Q: What is the target?

A: It is the beta subunit of an aromatic-ring-hydroxylating dioxygenase from Psychrobacter. The site spans helices, strands and loops, mixing hydrophobic and charged side chains.

Q: The binder is a nanobody, and both chains are numbered sequentially.

Target: MSNDIYVSVSAFIDYENDLLDAKQYDQWLPLWQADGVYVVPIDTSDDDYVSRLNYAYDDADMRRMRVARLMSGESVSVESNGGTIRLTSRLRVNETENNIIEARCALLINESRLGVLKQYVANIDYKLVPNGDSFVIKQKVVKLINAEDYLRTISYIL

Starting binder: QVQLQESGGGLVQAGGSLRLSCAVSGSTSDIYRMGWYRQAPGKQREFVASIISGGKTYYRDSVKGRFTISRDNAKNTVYLQMNSLKPEDTAVYYCNAAVWDGIGFFIAGFYWGQGTQVTVSS

How are the candidates judged?

A: Each is compared with the running best, initially the starting binder. All structures and binding changes are computed, not measured.

Q: What do p.Ser53Met and p.Phe106Glu do together?

A: Binder Ser53 in CDR2 grazes target Met65, while Phe106 in CDR3 nestles among target Val40, Ala56, Arg66, Leu151, Ile154 and Leu158. The pair is computed to be unfavorable. No reliable pose emerges. Burying a charge in that largely hydrophobic pocket is plausibly costly, but the methionine may contribute too.

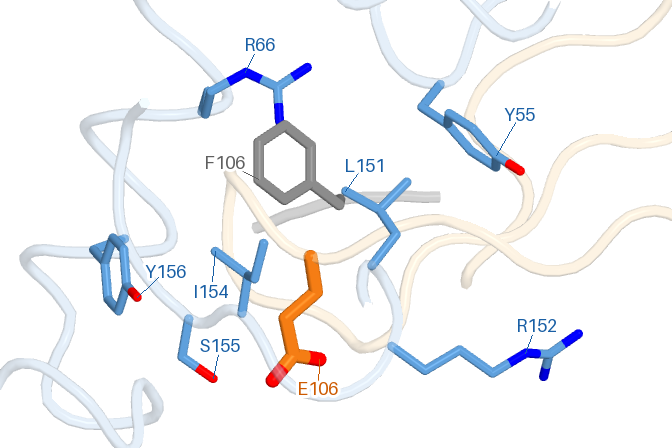
The p.Phe106Glu variant overlaid on the earlier pose near target Arg66, Leu151 and Ile154, with the old side chain gray, the new orange and target residues blue. Throughout, dashed lines are the polar contacts of just the one model drawn; the text follows the consensus of the predictions, so the two can differ.

Q: What about p.Lys56His in CDR2?

A: The lysine forms a salt bridge with target Asp59. The calculation is indifferent to the swap. Histidine rests against Asp59 and hydrogen-bonds to it, apparently an adequate substitute.

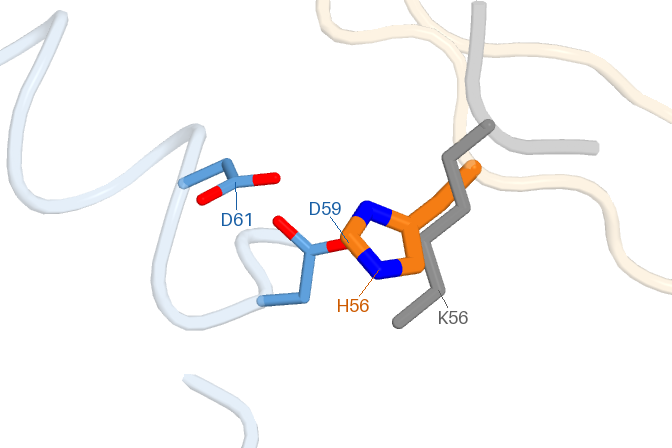
The p.Lys56His mutation with target Asp59 and Asp61.

Q: And p.Ser29Lys in CDR1?

A: The serine has no lasting contact with the target, and the mutation is computed to be neutral. Lysine finds no partner either, which probably explains why.

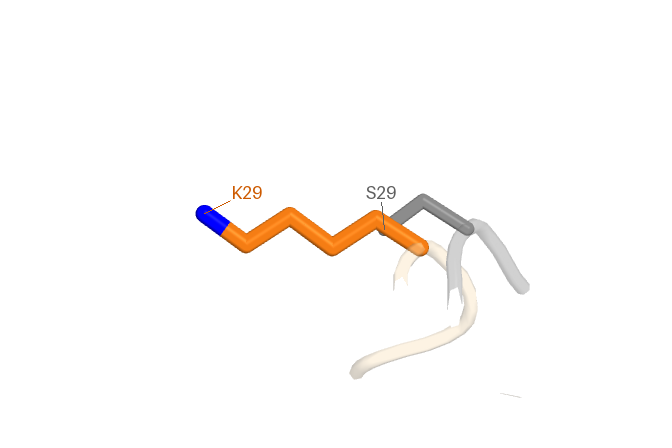
The p.Ser29Lys mutation, with no target residue close enough to draw.

Q: How does p.Gly104Asn in CDR3 fare?

A: The glycine only brushes target Arg69. The change is neither favored nor disfavored. Asparagine lies against target Arg152 and hydrogen-bonds to its backbone, so a new bond need not bring a predicted gain.

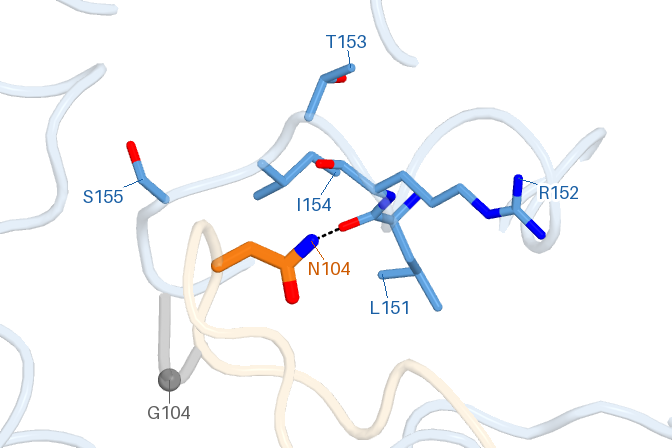
The p.Gly104Asn mutation near target Arg152 and Ile154, with the old binder overlaid on the new pose.

Q: What happens with p.Phe106Ile?

A: The ring occupies the pocket around target Val40, Ala56 and Ile154. Its replacement is computed to be about neutral. Isoleucine loses that packing and merely skims target Tyr55, so the contacts do not explain the tolerance.

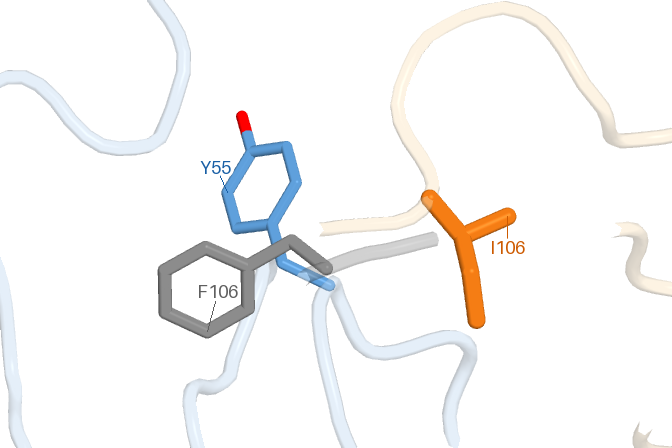
The p.Phe106Ile mutation by target Tyr55, with the old binder overlaid on the new pose.

Q: Suppose p.Asn96Ser accompanies p.Phe106Ile?

A: Binder Asn96, at the base of CDR3, lightly touches target Leu53, and Phe106 fills its pocket. The calculation disfavors this candidate and gives no dependable pose. Since the isoleucine alone is tolerated, the serine or the combination seems responsible.

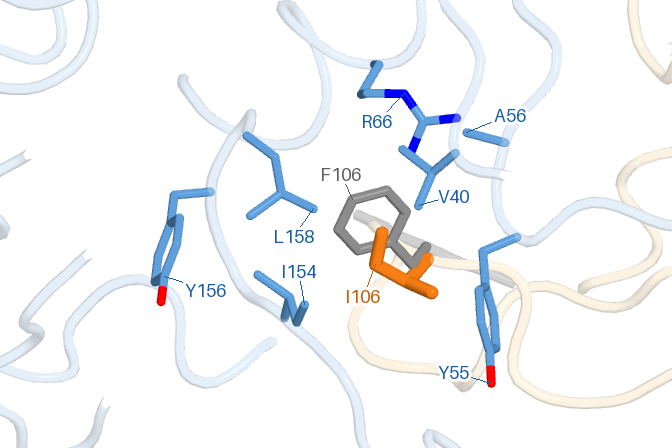
The p.Phe106Ile mutation with target Val40, Tyr55, Ala56 and Ile154.

Q: What of p.Asp30Asn in CDR1?

A: The aspartate makes glancing contact with target Arg69. The mutation is computed to be favorable and joins the running best. Asparagine has no persistent target contact, leaving the gain unexplained.

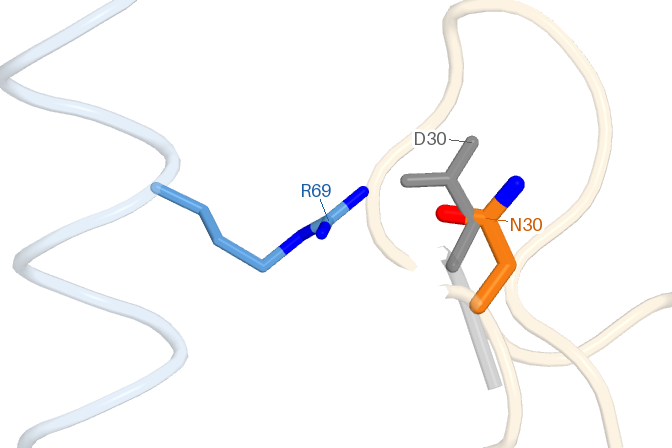
The p.Asp30Asn mutation with target Arg69.

Q: How about p.Asn96Asp with p.Ile107Leu?

A: Binder Asn96 grazes target Leu53, while Ile107 in CDR3 leans on target Tyr55 and pairs with it backbone to backbone. The pair is computed to be neutral. Aspartate still grazes Leu53, and leucine keeps the packing without the backbone bond. Binder Tyr32 loses its hydrogen bonds, but binder Gln44, Phe47 and Lys56 gain polar contacts, perhaps compensating.

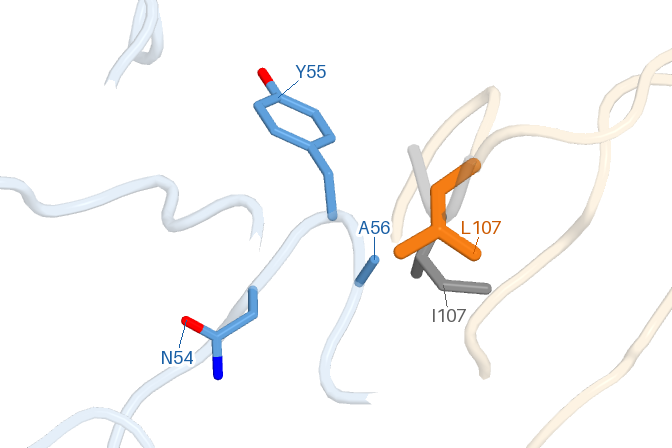
The p.Ile107Leu mutation with target Asn54, Tyr55 and Ala56.

Q: And p.Phe105Gly with p.Ile107Val, both in CDR3?

A: Binder Phe105 lies against target Arg69, Leu70 and Ser155, and its backbone bonds to target Arg66 and Ile154. Ile107 holds target Tyr55 as before. This candidate is strongly favored by the calculation and becomes the running best. Glycine retains the Arg66 bond, valine keeps the Tyr55 packing and bond, and binder Ile103 now covers target Arg69, Leu70 and Gly73. Removing the ring may let the loop settle differently, though neither mutation is assessed alone.

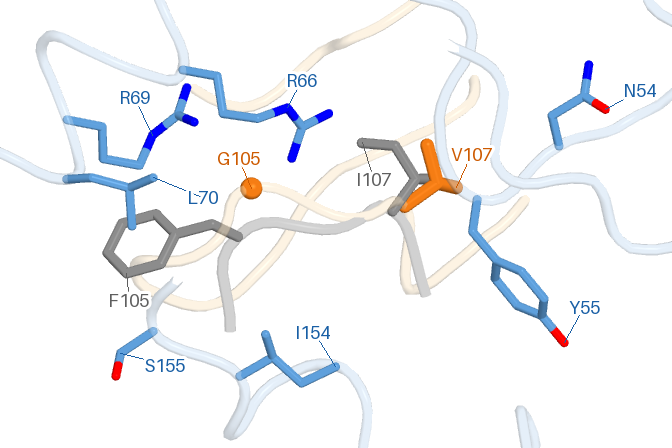
The p.Phe105Gly and p.Ile107Val mutations with target Tyr55, Arg66, Arg69 and Leu70.

Q: What does p.Ile103Gly do?

A: The isoleucine sits on target Arg69, Leu70, Gly73 and Ser155. Removing its side chain is computed to be highly unfavorable. Glycine scarcely reaches target Arg152 and Ile154. Binder Asp101 also loses its salt bridge to Arg152, and binder Gly104 its bond to target Arg66. A hydrophobic side chain here probably anchors the loop.

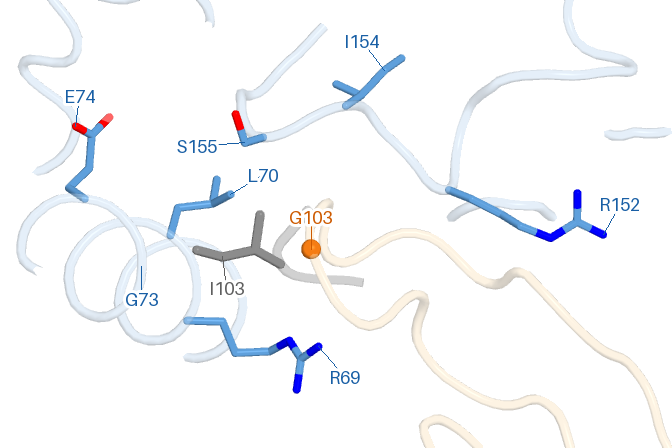
The p.Ile103Gly mutation with target Arg69, Leu70, Gly73 and Ser155.

Q: Next door, what about p.Gly102Glu?

A: The glycine has faint contact with target Arg69 and Arg152. The calculation disfavors the mutation. Glutamate only brushes Arg69 and forms no salt bridge, while binder Ile103 slips off target Arg69 and Leu70. The loop's shape may depend on glycine's flexibility.

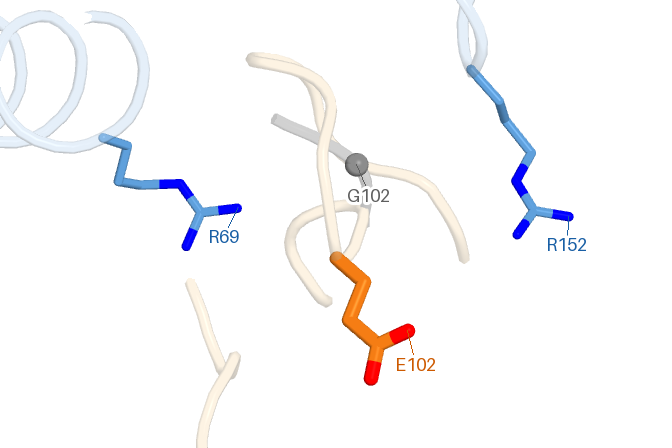
The p.Gly102Glu mutation with target Arg69 and Arg152.

Q: And p.Gly104Glu?

A: In the running best, this glycine's backbone hydrogen-bonds to target Arg66 and Ile154. The change is strongly disfavored by the calculation. The binder shifts, glutamate just reaches target Leu70, and binder Tyr32 loses its bonds to target Tyr57 and Asp58. Asparagine is tolerated here in the starting loop, so the problem may be the charge, or a tighter fit in the rearranged loop.

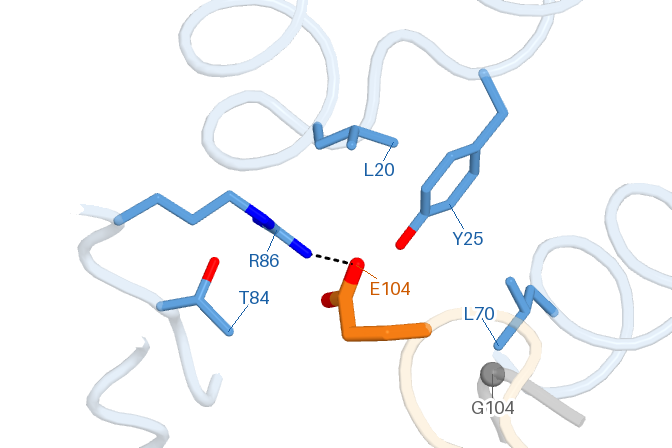
The p.Gly104Glu mutation near target Leu70 and Arg86, with the old binder overlaid on the new pose.

Q: What comes of p.Tyr32Lys with p.Ser53Ile?

A: Binder Tyr32 in CDR1 contacts target Ala56, Tyr57 and Met62, and hydrogen-bonds to target Asp58 and the backbone of Tyr57 and Asp58. Binder Ser53 rests on Met62. Together the mutations are computed to be very unfavorable. Lysine keeps Met62 and forms a salt bridge with Asp58, but sits near positively charged target Arg66. Isoleucine meets target Met62 and Met65. Repulsion and lost backbone bonds are plausible causes, although the isoleucine's share is unknown.

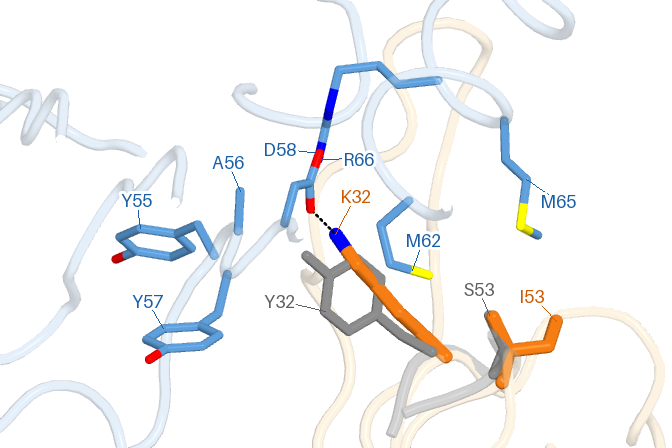
The p.Tyr32Lys and p.Ser53Ile mutations with target Asp58, Met62, Met65 and Arg66.

Q: How does p.Ile103Leu compare?

A: The isoleucine covers target Arg69, Leu70, Gly73 and Ser155. The calculation finds little difference. Leucine keeps only Gly73 and Ser155, suggesting that hydrophobic bulk matters more than exact shape.

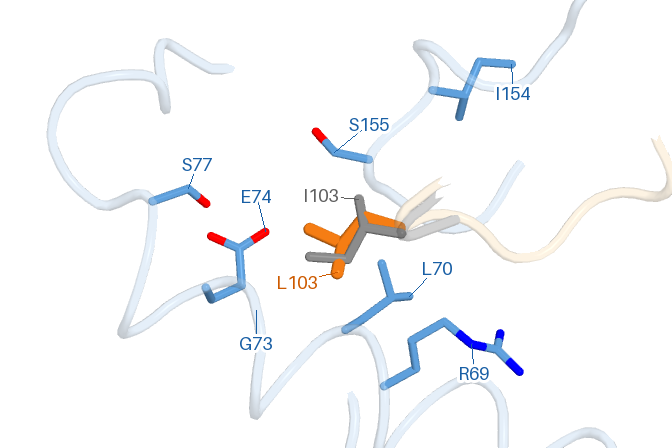
The p.Ile103Leu mutation with target Leu70, Gly73 and Ser155.

Q: What about p.Ile52Tyr in CDR2?

A: The isoleucine touches target Met62. The mutation is favored by the calculation and is carried forward. Tyrosine keeps Met62 and reaches target Tyr57, while binder Trp100 gains packing against target Met62 and Arg66. The broader aromatic surface probably helps, despite a few contacts lost elsewhere.

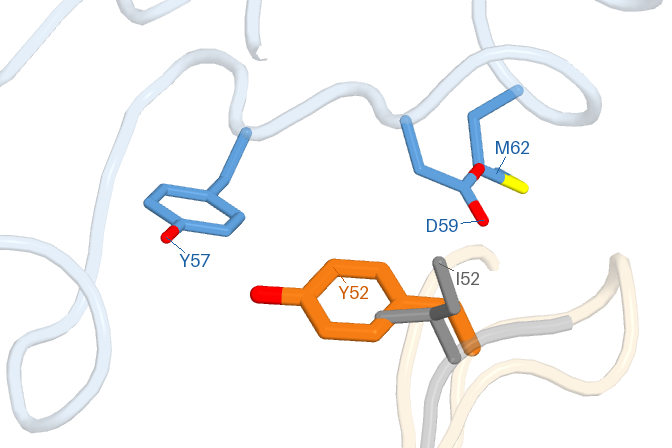
The p.Ile52Tyr mutation with target Tyr57, Asp59 and Met62.

Q: Which design comes out best overall?

A: The one combining p.Asp30Asn, p.Ile52Tyr, p.Phe105Gly and p.Ile107Val. It is computed to be far more favorable than the start, with a confidently predicted interface.

Its sequence: QVQLQESGGGLVQAGGSLRLSCAVSGSTSNIYRMGWYRQAPGKQREFVASIYSGGKTYYRDSVKGRFTISRDNAKNTVYLQMNSLKPEDTAVYYCNAAVWDGIGGFVAGFYWGQGTQVTVSS

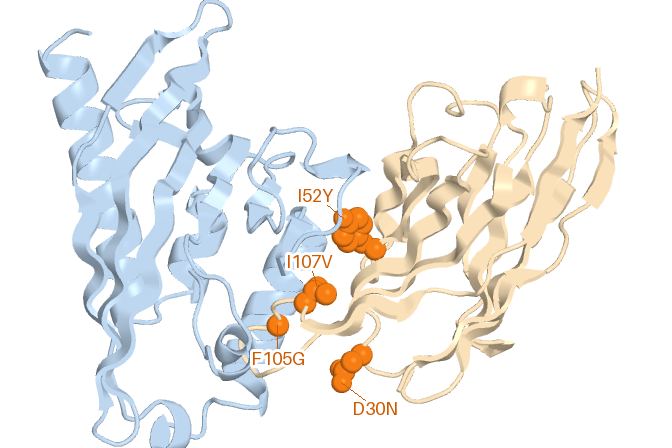
The final complex, with the target pale blue, the binder pale orange and side chains that differ from the start as orange spheres.

Q: What does this target want from a binder?

A: The predictions favor aromatic residues around target Met62, supplied by binder Tyr32, Tyr52 and Trp100, with Tyr32 also hydrogen-bonding to target Tyr57 and Asp58. In CDR3 they favor isoleucine or leucine at 103, flanked by glycines at 102, 104 and 105 whose backbones bond to target Arg69, Arg66 and Ile154. Binder Asp101 pairs with target Arg152.

Binder Phe106 fills the hydrophobic pocket, though isoleucine is tolerated in the starting design. Binder Val107 holds target Tyr55, while binder Tyr37 and Phe110 cover target Leu53. Binder position 56 accepts lysine or histidine, and asparagine is preferred to aspartate at 30.

The predictions argue against stripping the side chain from binder position 103 or placing glutamate at 102 or 104. Glutamate at 106 and lysine at 32 also look risky, though each appears only alongside another mutation.